Designing a minibinder against chorismate lyase

The target is 4-hydroxybenzoate synthetase, or chorismate lyase, from Nitrososphaera. Its site is a face made mostly of strands, with a few helix and loop residues alongside.

Target sequence: MMVTTMTKEEAAGDFGRTVLEMIAALERRKGATLSIEQKILLAETGTVEQVLSILTGSAVKVKVVRQTLADSVIRREVIISSAASGRLLVRARSKVYCKVLPAEIVNKLMQEKRGIGTIIHNAGLETCRRLVRFGLGPGKHHPYRVYRIMHKGKTAFEIREDILI

Starting binder, 78 residues: DEDEDEDDDEELRRARRAFRRIFRKNGLDAKEPLKGLTDEEILDVYFDEASDVEPLGEDDKDYKKALRRVMRHIRRLQ

Here is the predicted structure of the unmutated complex.
């Protein structure tokens, strides 16, 4: 009996191995070696703000640079930077499918004050992540990840995060 | 095109298929608007401008709006 050797992202132990294989494949395909910090940021499934704070030793600031609402989809771009140094750490671009979400969550997103991860966490929203892709952005120095946040089996968010550190 | 398929991930194939549909629905050549873009540029335009079409439904007005966003983005890259 093969005990869940092809377990998807929802299985705890197998997710770590899948992510390592995806990072290794990216490094081979692009001829690149990612730093341990970049690998952690690609792989983490909590809140990227907390991980960035730990890695940099500083609180971070989230700034919503642009946000529009059209056809029940919020498109938003945020920059996450070190509060201490101002260093740019992550640029995130997101699509929010408002019809999938409770109105409370949509309202908090429209305030443009907090990151998506923080809003989800504070509301206690039941979600799971589906990793879509790892890649290297223009210039081949900054890895990025694309993932979806699912709510009740539907895509609630699609997020691309460019890791600038 | 075997070169594209053998080395590319599934997301690039989805992106190219989505763009082909968007362009054809609007009377354009299926490949010409993407000519000269790198794979990463194609994926970047796809994420920003086209990946949401499927979740919202696919009537003609959705494809027309998507085309405008896609072409604006591509023109900025050139």
């Amino acid at each position: 009996m093969m005990v869940t050797t092809m377990t998807k992202e929802e299985a705890a132990g197998d997710f770590g191995r899948t992510v390592l294989e995806m990072i290794a494949a990216l490094e081979r395909r692009k001829g690149a070696t990612l730093s341990i910090e970049q690998k952690i940021l690609l792989a983490e499934t909590g809140t990227v703000e907390q991980v960035l704070s730990i890695l940099t030793g500083s609180a971070v600031k989230v700034k919503v640079v642009r946000q529009t609402l059209a056809d029940s989809v919020i498109r938003r771009e945020v920059i996450i930077s070190s509060a201490a140094s101002g260093r740019l750490l992550v640029r995130a671009r997101s699509k929010v499918y408002c019809k999938v979400l409770p109105a409370e969550i949509v309202n908090k997103l429209m305030q443009e004050k907090r990151g998506i991860g923080t809003i989800i966490h504070n509301a206690g929203l039941e979600t799971c992540r589906r990793l879509v892709r790892f890649g290297l952005g223009p210039g081949k120095h900054h890895p990025y990840r694309v993932y979806r946040i699912m709510h009740k089996g539907k895509t609630a968010f699609e997020i691309r995060e460019d890791i600038l550190i | 095109d075997e070169d594209e398929d053998e080395d590319d991930d599934e997301e690039l194939r989805r992106a190219r298929r989505a763009f082909r549909r968007i362009f054809r629905k609007n009377g354009l050549d299926a490949k010409e608007p993407l000519k000269g873009l790198t794979d990463e540029e194609i994926l970047d335009v796809y994420f920003d401008e086209a990946s949401d079409v499927e979740p919202l439904g696919e009537d003609d007005k959705d494809y027309k709006k998507a085309l405008r966003r896609v072409m604006r983005h591509i023109r900025r890259l050139q």

All structures and effects on binding here are a prediction model's estimates, presumably sensible but never measured. The starting binder has no reliable placement on the target, and each candidate is made from, and compared with, the best design so far.

What does E40A/D52E do? Predicted affinity is lower, so the starting design stays. The swaps remove one acid from the binder's third helix and lengthen another, but neither design docks convincingly, so contacts cannot explain the loss.

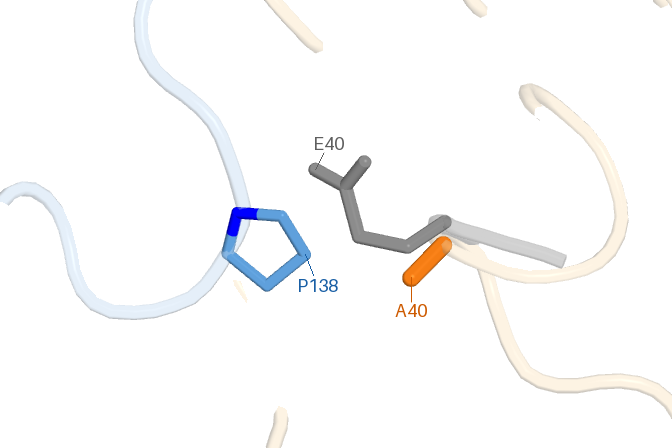
E40A near target Pro138, with the old binder overlaid on the new pose, the old side chain gray, the new one orange and the target blue. Dashes in these pictures mark polar contacts in a single prediction; only those that persist from model to model count as bonds in the text.

How does D7P/D48T fare? Predicted affinity is about the same, and the pair is dropped. A loop aspartate becomes proline and a third-helix aspartate becomes threonine, with the binder's placement still uncertain.

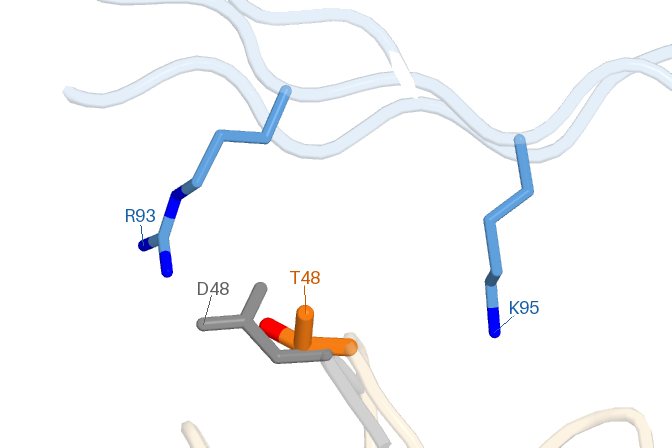
D48T with target Arg93 and Lys95.

What about R14D/F47D? It is computed to be roughly neutral and is not kept. Aspartates replace a first-helix arginine and a third-helix phenylalanine, and there is again no dependable interface to interpret.

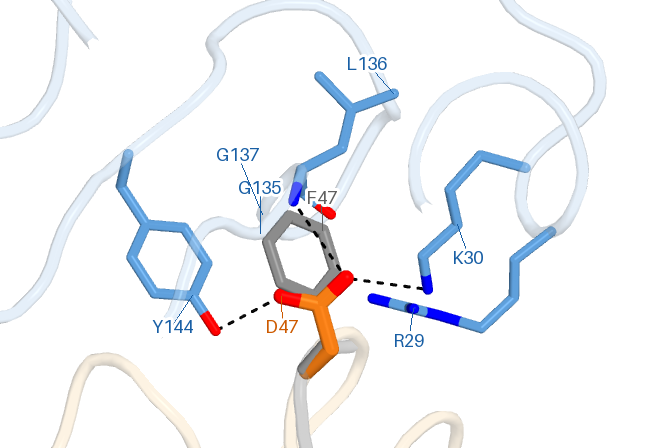
F47D near target Arg29, Lys30, Leu136 and Tyr144, with the old binder overlaid on the new pose.

What happens with D44E/L56Y? The modelled interface improves, making this the best design so far. The binder now has a defined position, with its third helix against the strands. Its Glu44 lies against target Arg93 and Arg160 and forms a salt bridge with Arg93. Its Tyr56 rests on target Tyr97 and hydrogen-bonds to the backbone of target Thr155. Glutamate's longer reach and tyrosine's ring and hydroxyl may both contribute, but their effects are not separated.

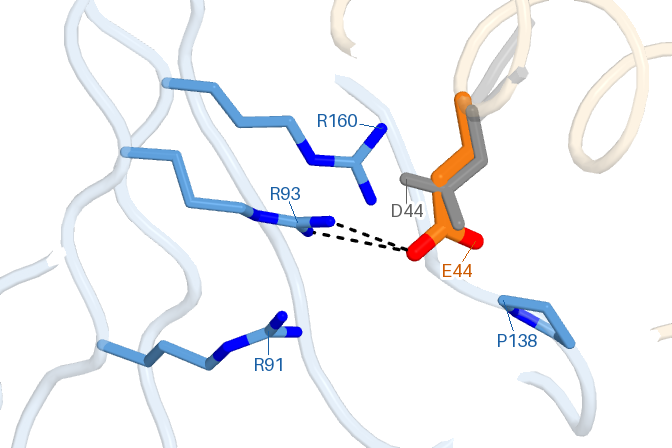
D44E with target Arg91, Arg93, Pro138 and Arg160.

Where does E40I/D48M lead? Predicted affinity is far lower, and both swaps are discarded. Binder Glu40 normally pairs with target Lys30 and Arg133, touches Leu136 and hydrogen-bonds to Tyr144, while binder Asp48 pairs with target Arg93. Hydrophobic replacements cannot supply those salt bridges, which may be why the binder no longer docks reliably.

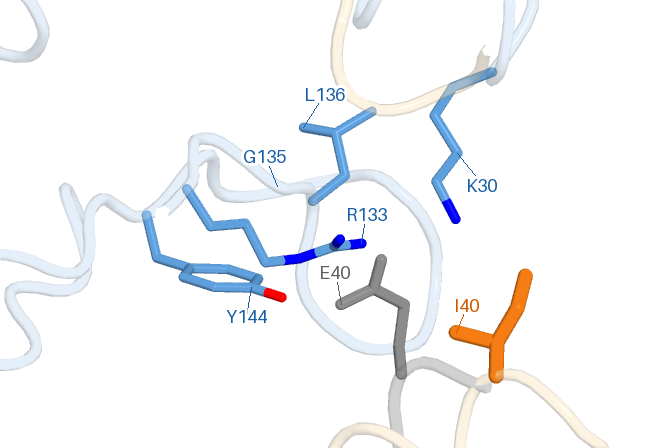
E40I overlaid on the earlier pose, with target Lys30, Arg133, Leu136 and Tyr144.

What is the effect of T38D? It is expected to help and is carried forward. Neither threonine nor aspartate at this binder loop position makes lasting contact, although binder Lys65 now meets target Asp71. Extra negative charge may suit this arginine- and lysine-rich site from a distance, but no direct contact explains the gain.

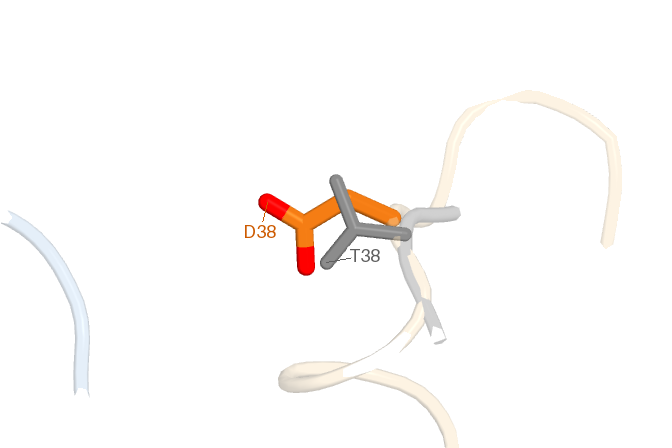
T38D, with no target residue close enough to draw.

How does F47I/D52T turn out? It is computed to be strongly unfavorable and is rejected. Binder Phe47 nestles among target Arg93, Val146, Glu158, Ile159 and Arg160, while binder Asp52 pairs with target Arg75 and touches Tyr97. After the swaps, no trustworthy pose remains. Isoleucine may fill the ring's space poorly, and threonine lacks the charge, so either could be responsible.

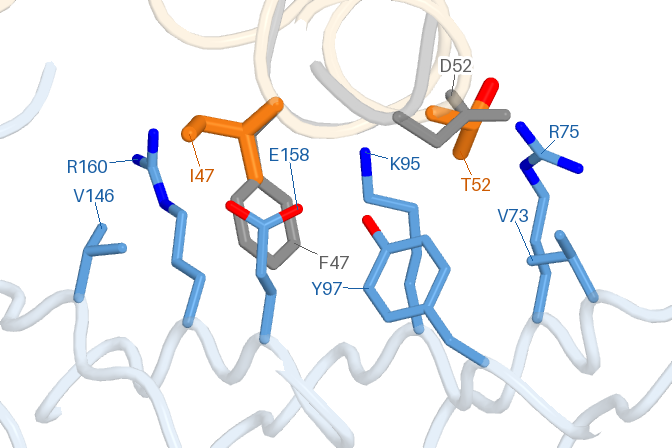
F47I/D52T overlaid on the earlier pose, with target Arg75, Tyr97, Val146, Glu158 and Arg160.

What does D9L bring? The modelled interface deteriorates, so Asp9 stays. This binder loop residue forms a salt bridge with target Arg133, whereas leucine finds no steady partner. The pose shifts and binder Asp8 takes over the bridge, but binder Tyr56 loses its hydrogen bond and Lys65 leaves target Asp71. A neighboring acid seems an incomplete substitute.

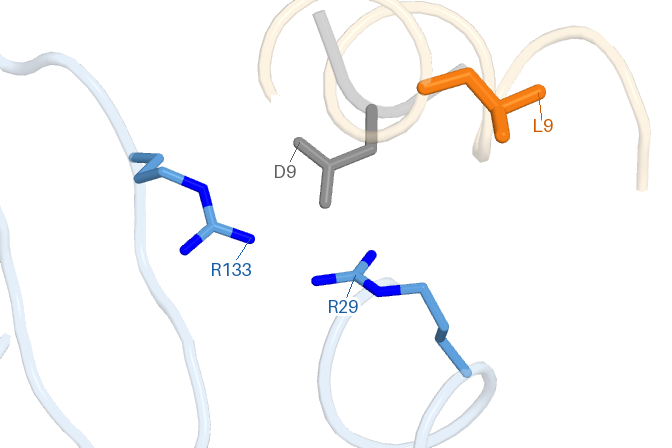
D9L with target Arg29 and Arg133.

And D7Y/D52M? This candidate is expected to hurt and is set aside. Binder Asp7 only grazes target Arg29, while its tyrosine replacement lies against target Met22 and Arg133. Binder Met52, however, gives up the salt bridge to target Arg75 and most of the contact with Tyr97. As the binder shifts, its Asp8 pairs with target Arg29 and takes Arg133 over from binder Asp9. The losses apparently outweigh the new contacts.

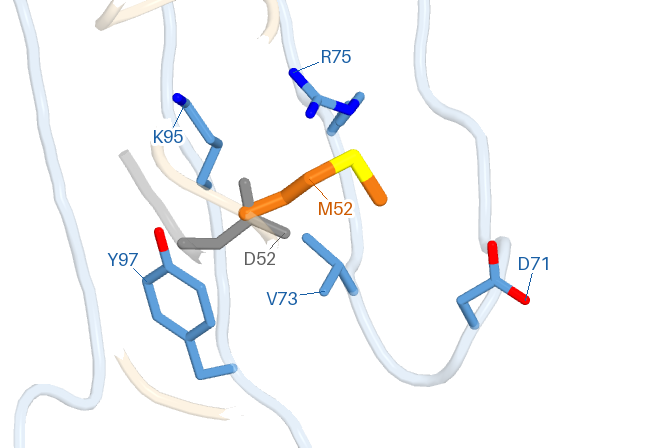
D52M with target Asp71, Val73, Arg75, Lys95 and Tyr97.

What follows from D9W/E11I? The modelled interface deteriorates sharply, and neither swap is kept. Binder Asp9 pairs with target Arg133, and binder Glu11, in the first helix, lies against target Val132 and Arg133. With both replaced, the binder's placement becomes uncertain, perhaps because hydrophobic side chains cannot balance that arginine's charge.

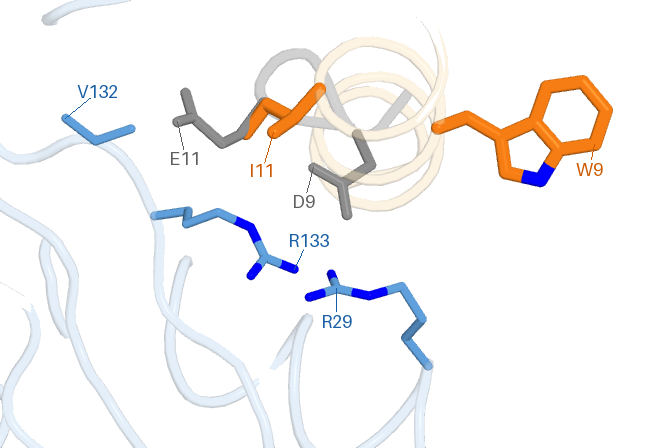
D9W/E11I with target Arg29, Val132 and Arg133.

What comes of Y56H? Predicted affinity hardly moves, and tyrosine is retained. The smaller histidine loses the contact with target Tyr97 and the hydrogen bond to Thr155. Elsewhere, binder Asp52 gains contact with target Lys95, while binder Lys65 and Arg69 lose their packing. Tyr56's contacts therefore look dispensable.

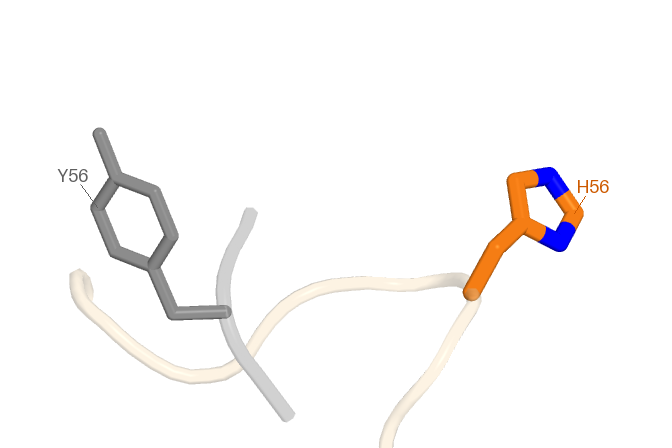
Y56H with the old binder overlaid on the new pose and no target residue close enough to draw.

How does D48N/D52N compare? Predicted affinity is much lower, so both aspartates remain. Binder Asn48 only brushes the target, losing the salt bridge to Arg93 and a backbone hydrogen bond with Arg75. Binder Asn52 still touches target Tyr97 but holds Arg75 by a hydrogen bond instead of a salt bridge. Asparagine is nearly aspartate's shape without its charge, which suggests that charge matters at one or both positions.

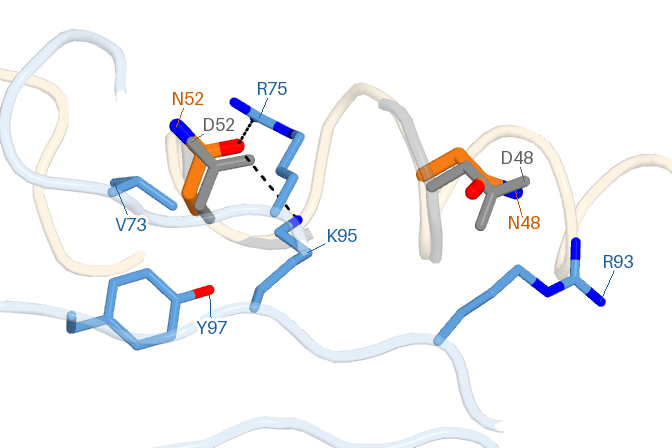
D48N/D52N with target Arg75, Arg93, Lys95 and Tyr97.

What does F47G/D48A change? It is expected to hurt badly and is dropped. The binder loses both the ring that lies among the target's strand residues and an acid that pairs with target Arg93, and it no longer docks convincingly. Glycine may also loosen the third helix, but these effects cannot be told apart.

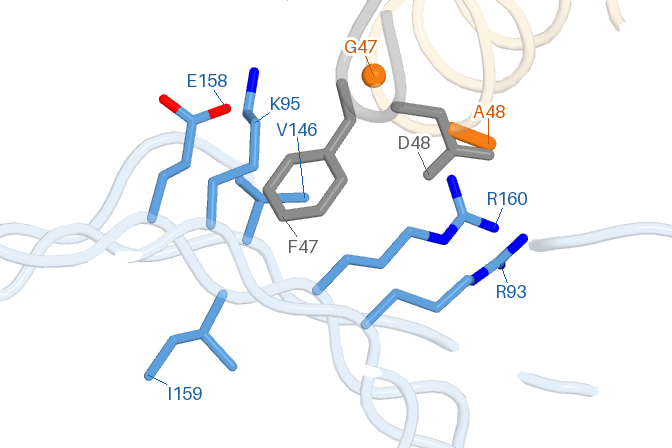
F47G/D48A with target Arg93, Lys95, Val146, Glu158 and Arg160.

How does L43E do? Predicted affinity is essentially unchanged, so leucine stays. Both side chains reach target Arg133 from the third helix, and glutamate also touches target Tyr144. Binder Leu12 gains contact with target Arg133, but binder Glu44 loses target Arg93 and binder Lys65 loses target Asp71. The gains and losses may cancel.

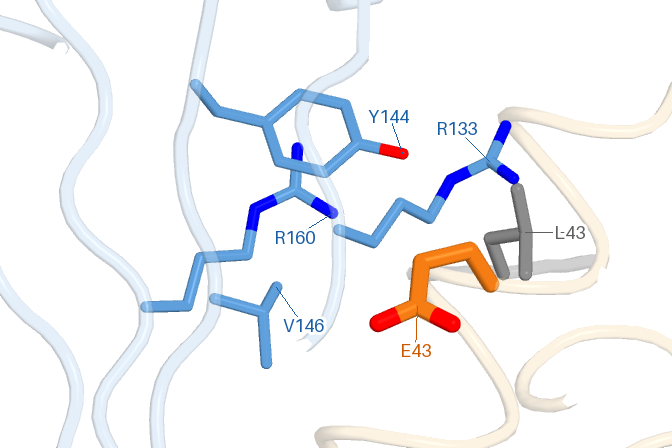
L43E with target Arg133, Tyr144, Val146 and Arg160.

What about E54D/P55L? Predicted affinity is much higher, making this the best design so far. Binder position 54 makes no lasting contact with either acid. Binder Pro55 makes none either, but Leu55 settles against target Tyr97, Thr155 and Glu158. That packing is a plausible cause, and removing proline may steady the end of the third helix, though the swaps are not tested separately.

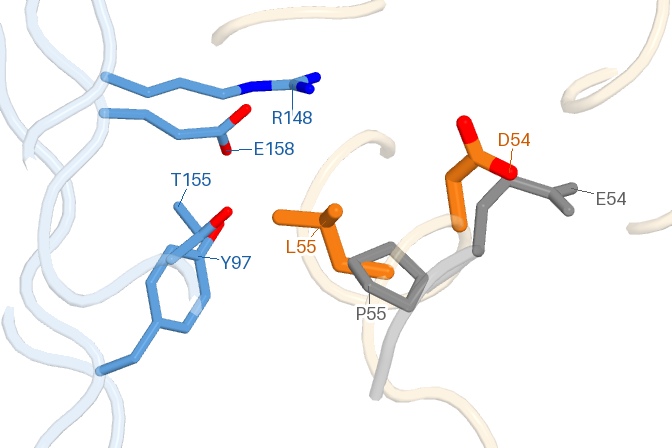
E54D/P55L with target Tyr97, Arg148, Thr155 and Glu158.

What happens with R14Y/E40M? It is computed to be highly unfavorable and is discarded. Tyrosine removes a positive binder charge near target Arg148, but methionine cannot reproduce binder Glu40's salt bridges to target Lys30 and Arg133, and no reliable pose remains. Every candidate lacking Glu40 fares worse, which points to that acid, although each carries a second swap.

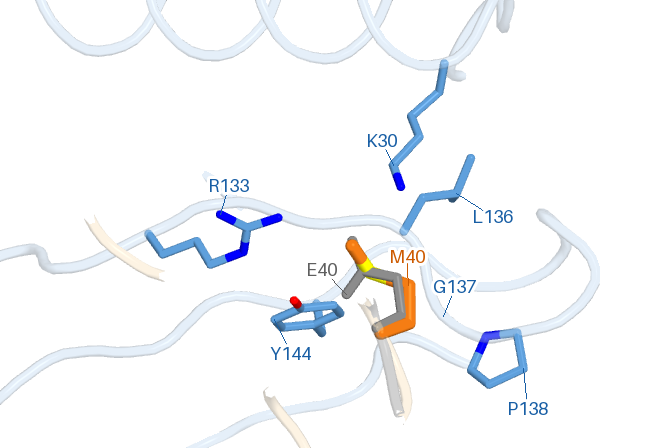
E40M overlaid on the earlier pose, with target Lys30, Arg133, Leu136 and Tyr144.

How does E11Q/R14M fare? The modelled interface deteriorates greatly, and the pair is rejected. Binder Glu11 rests on target Val132, whereas glutamine only grazes Val132 and Arg148. Binder Met14 removes the like-charge pairing with target Arg148 but scarcely reaches target Glu158. The binder adopts a different pose, so these local changes may not explain the whole loss.

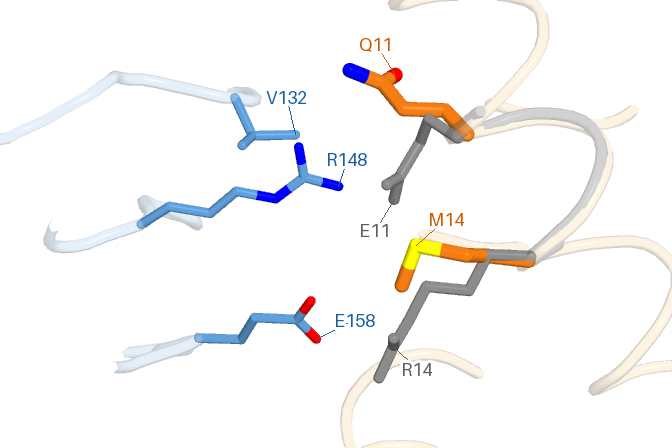
E11Q/R14M near target Val132, Arg148 and Glu158, with the old binder overlaid on the new pose.

What does K61E do? It is computed to be about neutral and is not kept. Neither side chain at this position in the binder's fourth helix makes steady contact, so added negative charge does not seem to help everywhere.

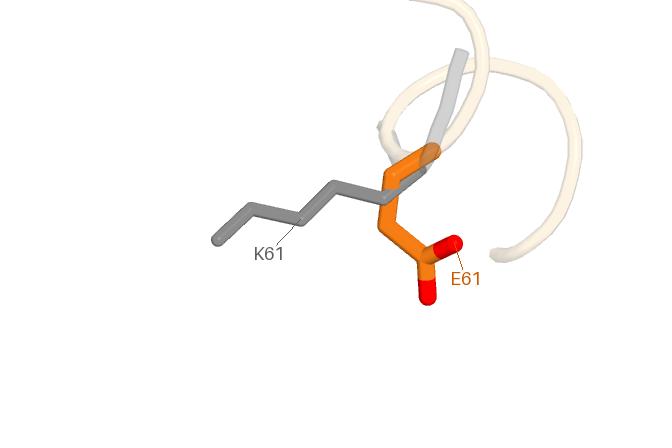
K61E, with no target residue close enough to draw.

The best design overall carries T38D/D44E/E54D/P55L/L56Y. Its predicted affinity is far higher than the starting binder's, and its interface is modelled with confidence.

Final binder: DEDEDEDDDEELRRARRAFRRIFRKNGLDAKEPLKGLDDEEILEVYFDEASDVDLYGEDDKDYKKALRRVMRHIRRLQ

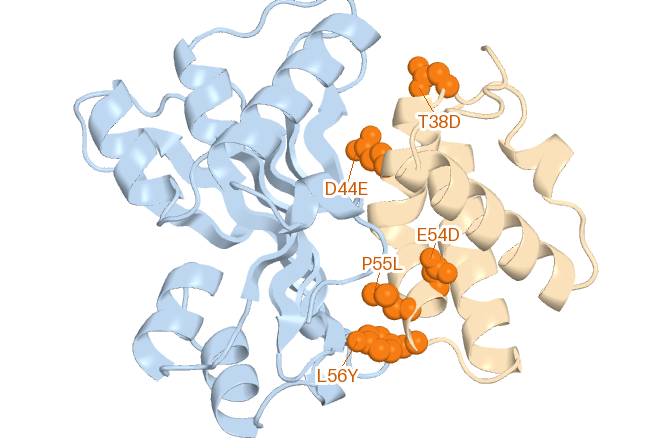
The final complex, with the target pale blue, the binder pale orange and the side chains that differ from the start as orange spheres.

What does this target want from a binder? The predictions favor an acidic helix laid across its positively charged face. Binder Glu40 pairs with target Lys30 and Arg133, binder Glu44 and Asp48 with target Arg93, and binder Asp52 with target Arg75. From a loop, binder Asp9 adds another bridge to target Arg133. Among these acids, the predictions favor bulky hydrophobic side chains: binder Phe47 against target Val146, Ile159 and Arg160, and binder Leu55, rather than proline, against target Tyr97. Binder Ser51, never varied, hydrogen-bonds to target Lys95 and Glu158.

Binder positions 43, 56 and 61 tolerate the one alternative tried at each. The predictions argue against neutralizing the interface acids, even with similarly shaped amides, against shrinking Phe47, and against replacing Glu11 and Arg14 together. Most of that evidence comes from paired swaps, so it supports the overall pattern more firmly than any single position.